Mutating a minibinder against bacterial ribosomal protein uL24

The starting design was a helical minibinder of 70 residues, lying across the strands of its target, the bacterial large ribosomal subunit protein uL24.

Target sequence: MKVKIRKGDRVIVISGKDKGKTGEVIRVIPEKGRVVVHGVNLRIKHQAQTQSRGRTIPAAKVEFEAPIHISNVMLVDPKDGKGTRVRIQRKDGKVIRISARTGTPIDK

Starting binder sequence: DPGDFESEREAVDFYLAYLRDLARQDPEIRRLLRLAVEGPEAEARRAFEELASLARMPPYLQRDVFADLQ

The two are predicted to dock like this:
Amino acid sequence: MKVKIRKGDRVIVISGKDKGKTGEVIRVIPEKGRVVVHGVNLRIKHQAQTQSRGRTIPAAKVEFEAPIHISNVMLVDPKDGKGTRVRIQRKDGKVIRISARTGTPIDK
Amino acid sequence: DPGDFESEREAVDFYLAYLRDLARQDPEIRRLLRLAVEGPEAEARRAFEELASLARMPPYLQRDVFADLQ
């Protein structure tokens, strides 16, 4: 992949059970090639009631996003909302990510 | 507890979400979480140790969860 996905990017899932979902990247795990995307790969864990330090913590149903591999997502083109590959453009000494679909800048 | 998750990374993500959920419901846990995130190193570490105890966080996950809070 020529372009790194960053925290805050909008991505669309292109394969697997969440195909077609879009969401904002919450976290990037670069050493594993994985990202956590809001609303994507949701897991639910029922945490049992616990007692600790003289306190009772009630049982809870905790929903969280588990990581997915970056190969399963594409950046979303801000103009048309569809998945796009990106190109790198250097402008005034700065690197800009540009949608290959529409030529629209992804970065500001 | 390793058997509950597909990876240690998934387990870390669970505990981050769990601490936030507890903090939403309990003012003292919210105070401890704020200290763990924003406090001076020694106070942050002590606050996190208390949070880890309250959540019954397995010891081998604690370093990674704390690092992700920072």

The binder's first helix set F14, A17 and Y18 against a patch formed by target K45, Q47, V62 and F64. Around it, acidic side chains paired with target R27, R43, R53 and R55, while the third helix lay along target S52 and R53. All structures and effects described here are a model's predictions, plausible but untested by experiment. Each round mutated the best design so far, called the reference, and was judged against it.

Round 1 made F5→I in the binder's opening loop, where the phenylalanine rested on target K45. Predicted binding was essentially unchanged, and the starting design remained the reference. The isoleucine found no lasting partner and binder D4 slipped off target K45, while binder E6 gained a salt bridge to target R34. The loop seemed able to trade one contact for another.

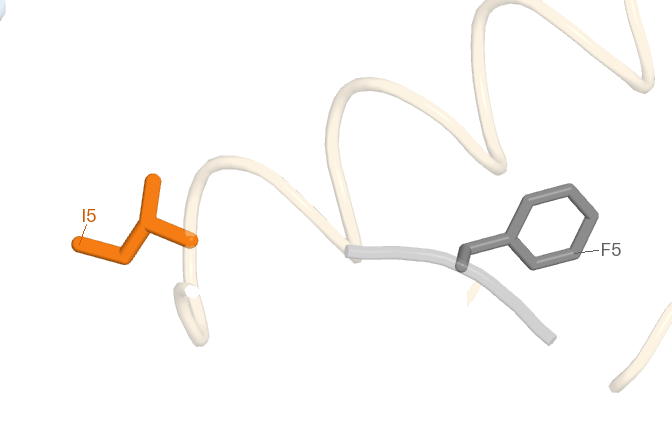
F5→I with the old binder overlaid on the new pose, the old side chain gray and the new orange; target residues, blue in other close-ups, are too distant to appear. These views use one predicted model apiece and draw its polar contacts as dashes; some don't hold up in repeat predictions, and the text doesn't count them.

Round 2 combined D21→Q in the first helix, where the aspartate grazed target A60, with R56→G in a loop, where the arginine lay against target T50. The pair was predicted to boost binding and became the reference. Binder Q21 hydrogen-bonded to the backbone of target K61, and G56 hardly reached target T50. Nearby, binder L54 gained a backbone hydrogen bond to target T50 as binder S53 lost one to target S52. Glutamine's reach or glycine's flexibility could have helped, but neither mutation was tested alone.

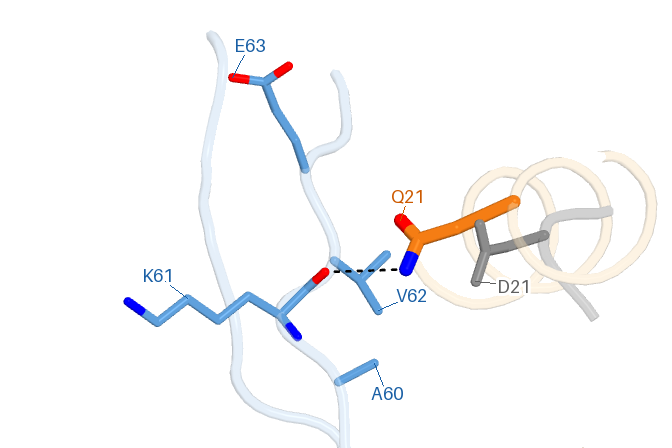
D21→Q with target A60, K61, V62 and E63.

Round 3 tried S53→E in the third helix, replacing a serine hydrogen-bonded to target S52. The variant was level with the reference by the score and was set aside. Glutamate kept that bond, leaned on the same residue and added a salt bridge to target R53. Surface salt bridges often barely repay the cost of shedding water, which may have applied here.

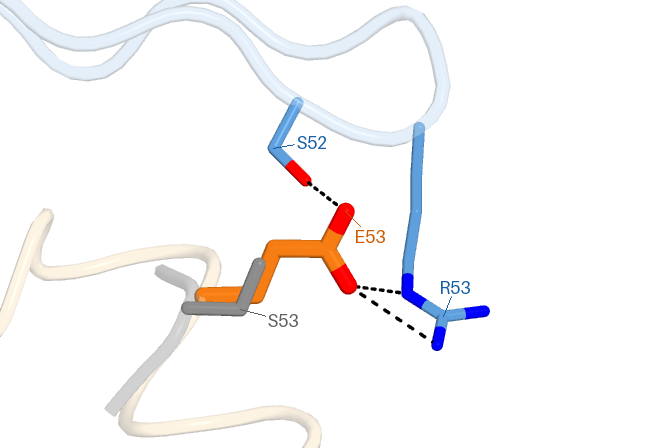
S53→E with target S52 and R53.

Round 4 introduced Y18→T in the first helix, where the tyrosine ring covered target Q47 and V62. This was predicted to diminish binding greatly, and it was dropped. The binder could no longer be placed reliably, so no new contacts could be assigned. A short, branched threonine probably could not span the surface that the ring had covered.

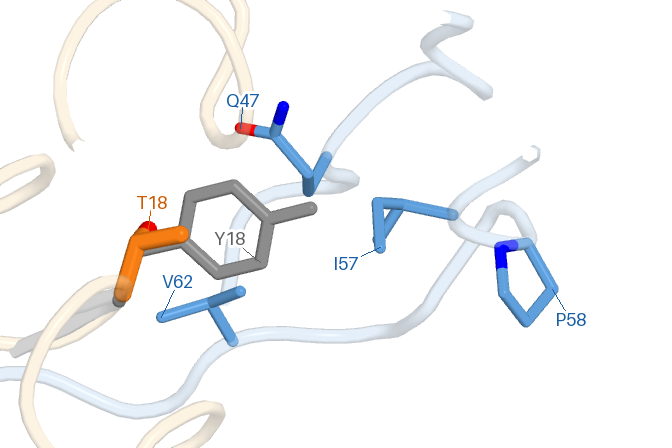
Y18→T with target Q47, I57, P58 and V62.

In round 5, G56→W replaced the loop glycine that skimmed target T50. The score hardly moved, and glycine stayed. Tryptophan lay against target T50 and Q51 and hydrogen-bonded to the latter's backbone, while binder L22 reached target I57. With the smallest and largest residues faring alike, contacts from this position appeared to matter little.

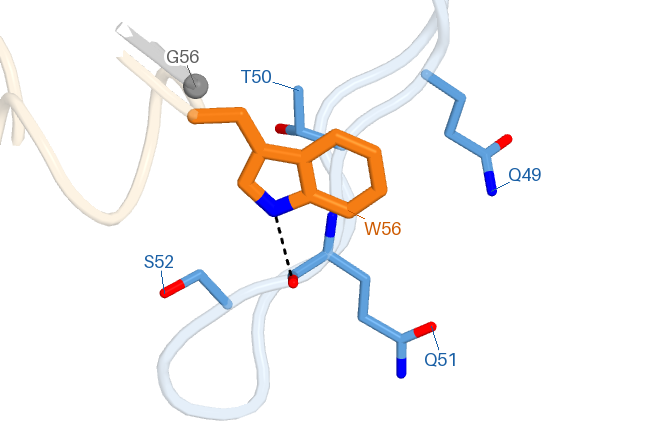
G56→W with target Q49, T50, Q51 and S52.

Round 6 made E6→D, shortening a loop glutamate that formed a salt bridge with target R43 in the reference. The mutation was neutral for predicted binding and was not kept. Aspartate made the same bridge, suggesting that the loop could accommodate either length of acid.

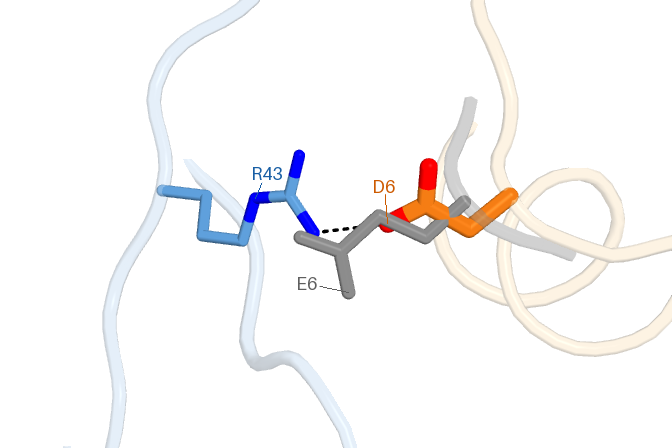
E6→D with target R43.

Round 7 brought Y18→R, exchanging the ring over target Q47 and V62 for a long, charged side chain. The result was inferior by the score, so tyrosine stayed. Arginine still touched both residues and added hydrogen bonds to target Q47 and the backbone of target P58. Those contacts did not explain the loss, though a flexible cation may be a poor substitute for a rigid ring on such a basic surface.

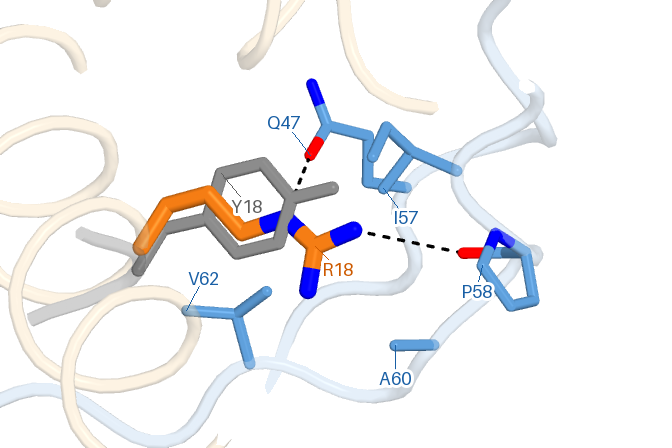
Y18→R with target Q47, I57, P58, A60 and V62.

Round 8 paired two loop mutations, F5→W and D26→E. The phenylalanine had rested on target K45, and the aspartate had formed a salt bridge with target R55. Together they were predicted to diminish binding and were discarded. Neither new side chain held a stable contact, and binder E50 stopped leaning on target R53. Since the contact at binder position 5 had been dispensable in round 1, the lost bridge was the likelier cause, though it was not isolated.

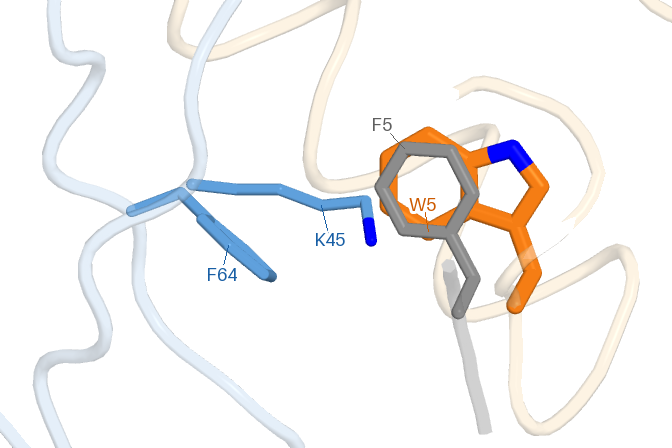
F5→W with target K45 and F64.

Round 9 made D13→Q in the first helix, removing an aspartate paired with target R27. The variant was far superior by the score and took over as the reference. Glutamine settled against target V36 and P67. Binder E10 also reached target A66, and binder D4 exchanged its backbone hydrogen bond to target K45 for packing and a salt bridge. A longer, neutral side chain probably suited this partly nonpolar spot better than a short, charged one, even at the price of an ion pair.

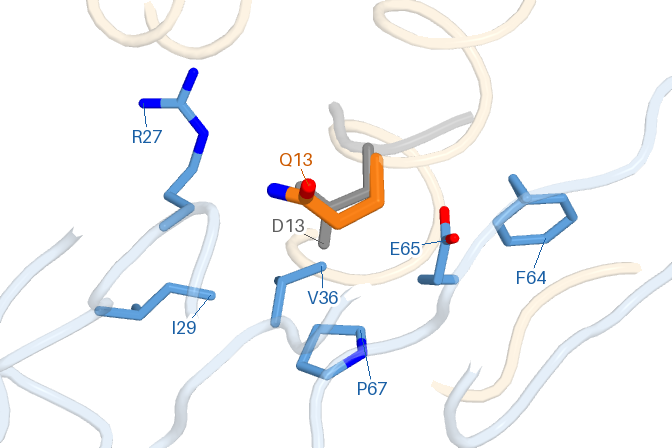
D13→Q with target R27, V36, F64 and P67.

Round 10 tested I29→M in the binder's second helix, where isoleucine only brushed target R55 and I57. Predicted binding held steady, as did the reference. Methionine made fuller contact with target I57, and binder L54 met target S52, but extra packing at this edge apparently counted for little.

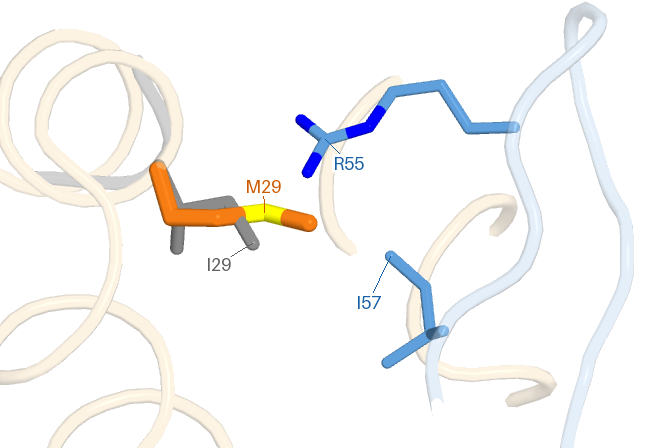
Binder I29→M with target R55 and I57.

Round 11 joined Q13→L, at the glutamine lying on target V36 and P67, to D26→Q, at the aspartate paired with target R55. By the score the combination was inferior, and it went no further. Leucine kept both nonpolar contacts, binder Q26 offered target R55 a hydrogen bond in place of the salt bridge, and binder A17 lost touch with target F64. Either the missing charge or a shift of the first helix could have been responsible.

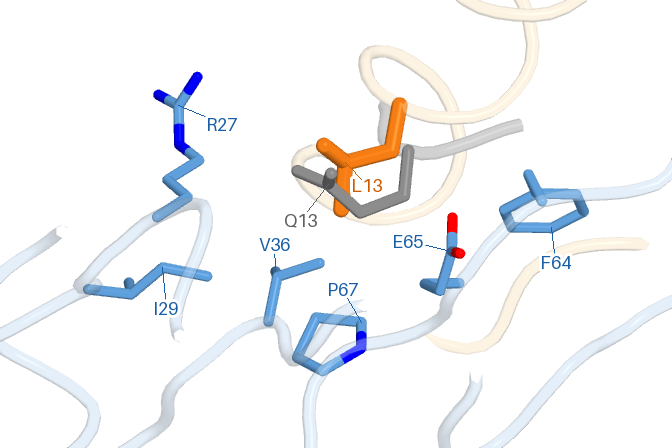
Q13→L with target R27, V36, F64 and P67.

In round 12, E10→W replaced a first-helix glutamate that formed a salt bridge with target R43 and lay along target F64, A66 and P67. The mutation was predicted to diminish binding and was left behind. Tryptophan touched all four residues but could not form the ion pair, and binder D4 lost its hold on target K45. Added bulk seemed unable to compensate for the charge.

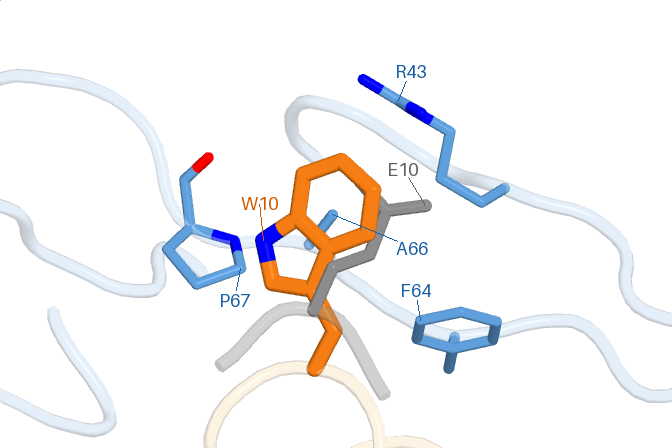
E10→W with target R43, F64, A66 and P67.

Round 13 combined D4→E with F14→N. The loop aspartate had touched target K45 and paired with its charge, while the first-helix phenylalanine had sat among target K45, Q47, V62 and F64. This variant was far inferior by the score and was rejected. Binder E4 had no consistent partner. Asparagine retained target K45 and F64 and hydrogen-bonded to target Q47, but no longer reached target V62. Losing a central ring was a plausible cause, although the two mutations were not separated.

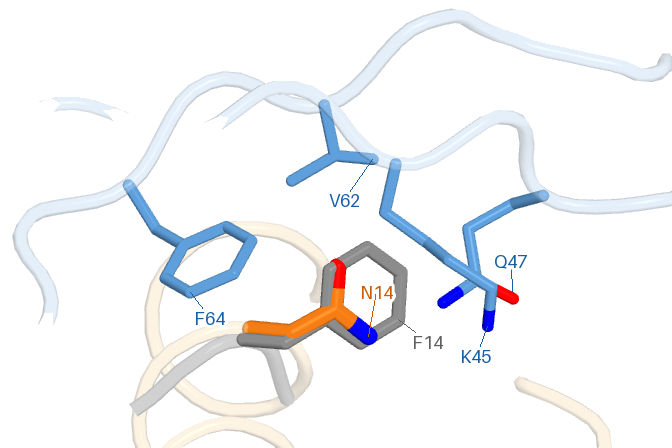
F14→N with target K45, Q47, V62 and F64.

Round 14 made F14→Y, adding a hydroxyl to that same ring amid target K45, Q47, V62 and F64. No appreciable change in binding was predicted, and phenylalanine was retained. Tyrosine hydrogen-bonded to target Q47 and stayed against the other three. Asparagine had made that bond too, so the ring looked like the important feature.

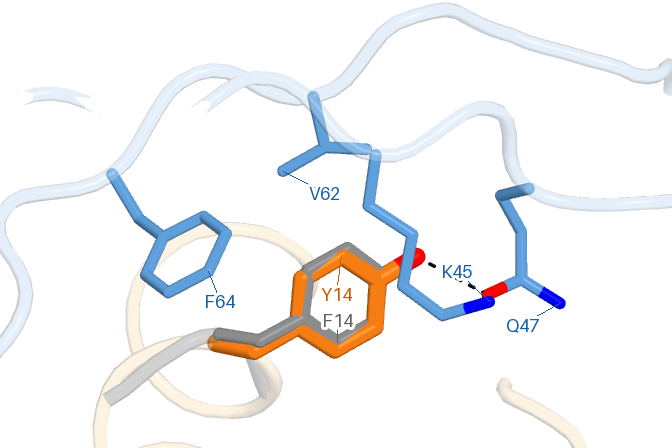
F14→Y with target K45, Q47, V62 and F64.

Round 15 applied Y18→H to the tyrosine covering target Q47 and V62. The two designs were comparable by the score, and the reference stood. Histidine preserved both contacts, while binder P2 and D4 rearranged around target K45. Taken with threonine and arginine, this suggested that the position called for a flat aromatic ring, not necessarily tyrosine's.

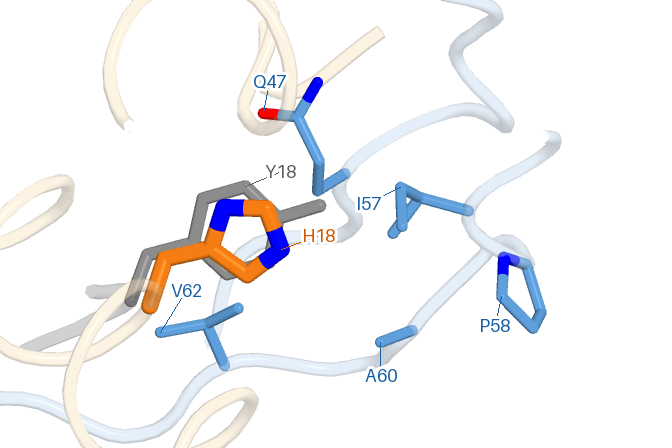
Y18→H with target Q47, I57, P58, A60 and V62.

Round 16 coupled E10→W with E49→G. Binder E10 had paired with target R43 and touched target F64, A66 and P67, whereas E49, in the binder's third helix, had no regular partner. The double mutation was predicted to diminish binding and was not adopted. This time tryptophan lay on target K45 and F64, binder D4 and F5 came away from that lysine, and glycine made no lasting contact. As in round 12, losing the bridge to target R43 may have been enough.

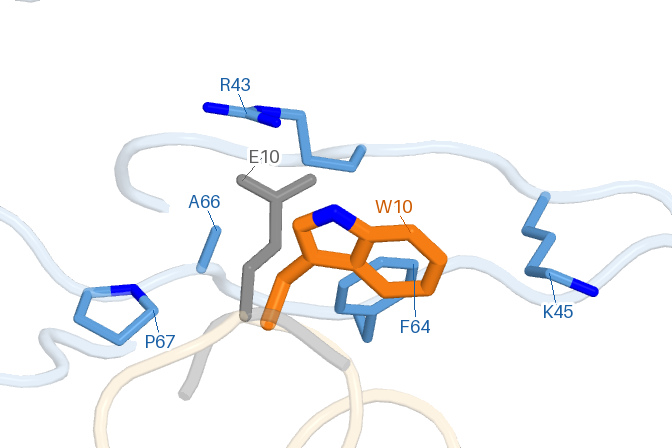
E10→W with target R43, K45, F64, A66 and P67.

Round 17 put E10→Y and A17→V into the first helix, replacing the glutamate paired with target R43 and the alanine against target F64. The outcome was inferior by the score, leaving the reference in place. Tyrosine hydrogen-bonded to target R43 and touched target A66 and P67, and valine stayed on target F64. Binder Q13 and L16 gained contacts with target R27, but binder D4 and F5 left target K45. The missing acid again offered an explanation, though valine, a poorer helix former, may have contributed.

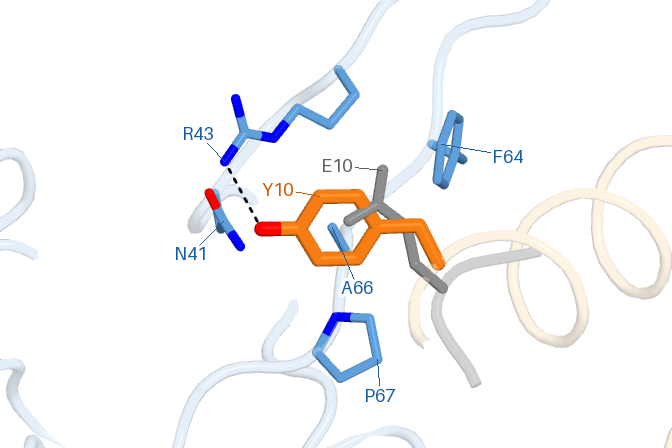
E10→Y with target N41, R43, F64, A66 and P67.

In round 18, I29→A trimmed the binder isoleucine that grazed target R55 and I57. Predicted binding was much the same, and the mutation was not carried forward. Alanine made no persistent contact, and binder D4 reverted to a backbone hydrogen bond with target K45. Like methionine earlier, alanine pointed to a position that contributed little.

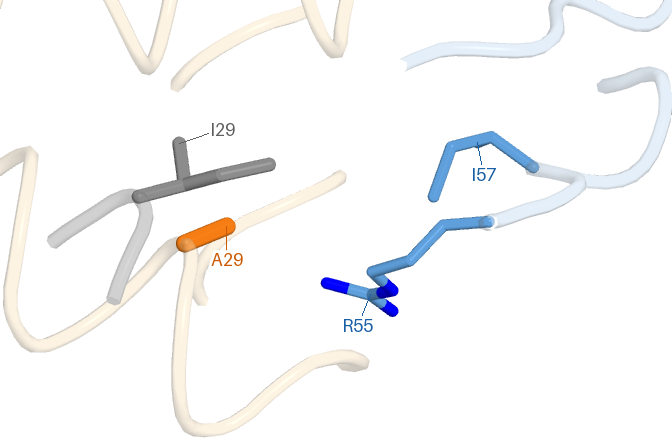
Binder I29→A with target R55 and I57.

Round 19 reversed a charge in the first helix with R9→D, where the arginine had rested on target I29. The swap was predicted to boost binding, and the variant became the reference. Aspartate kept that contact and formed salt bridges with target R27 and K32, while binder D4 traded its packing and salt bridge with target K45 for a backbone hydrogen bond. An acid near two basic side chains probably turned repulsion into attraction.

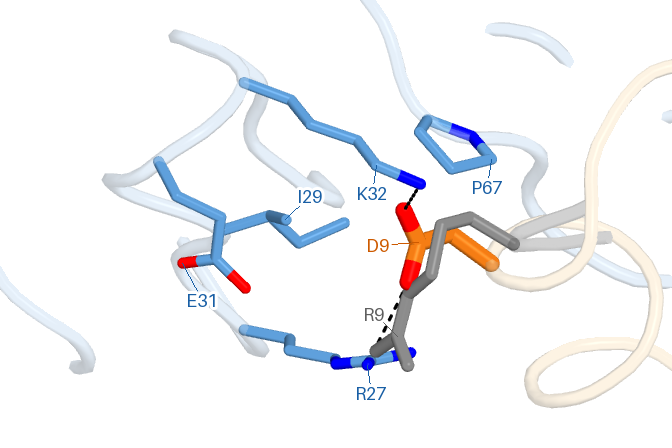
R9→D with target R27, I29, E31, K32 and P67.

The best design overall carried R9→D, D13→Q, D21→Q and R56→G. It was far superior to the start by the score, and its interface was predicted with confidence. In it, binder Q13 also hydrogen-bonded to target R27, the arginine that paired with binder D9 and D68.

Final binder sequence: DPGDFESEDEAVQFYLAYLRQLARQDPEIRRLLRLAVEGPEAEARRAFEELASLAGMPPYLQRDVFADLQ

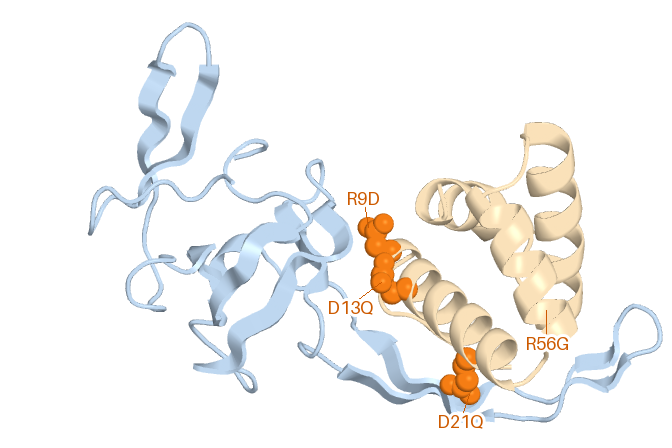
The final complex, with the target pale blue, the binder pale orange and the side chains that differ from the start as orange spheres.

Against this target, the predictions favored a first helix with aromatic rings at binder positions 14 and 18, covering target K45, Q47, V62 and F64. Phenylalanine or tyrosine served at 14, and tyrosine or histidine at 18. Around that core they favored acids at binder position 9, facing target R27 and K32, at 10, facing target R43, and probably aspartate at 26, facing target R55. Binder position 13 did best with neutral glutamine against target V36 and P67, while binder Q21 and G56 were supported only as a pair.

The predictions argued against giving up the ring at binder position 18, and probably at 14, against an aromatic residue in place of the acid at 10, and against arginine at 9 or aspartate at 13. Extra contacts from binder positions 29, 53 and 56 brought no clear gain in predicted binding.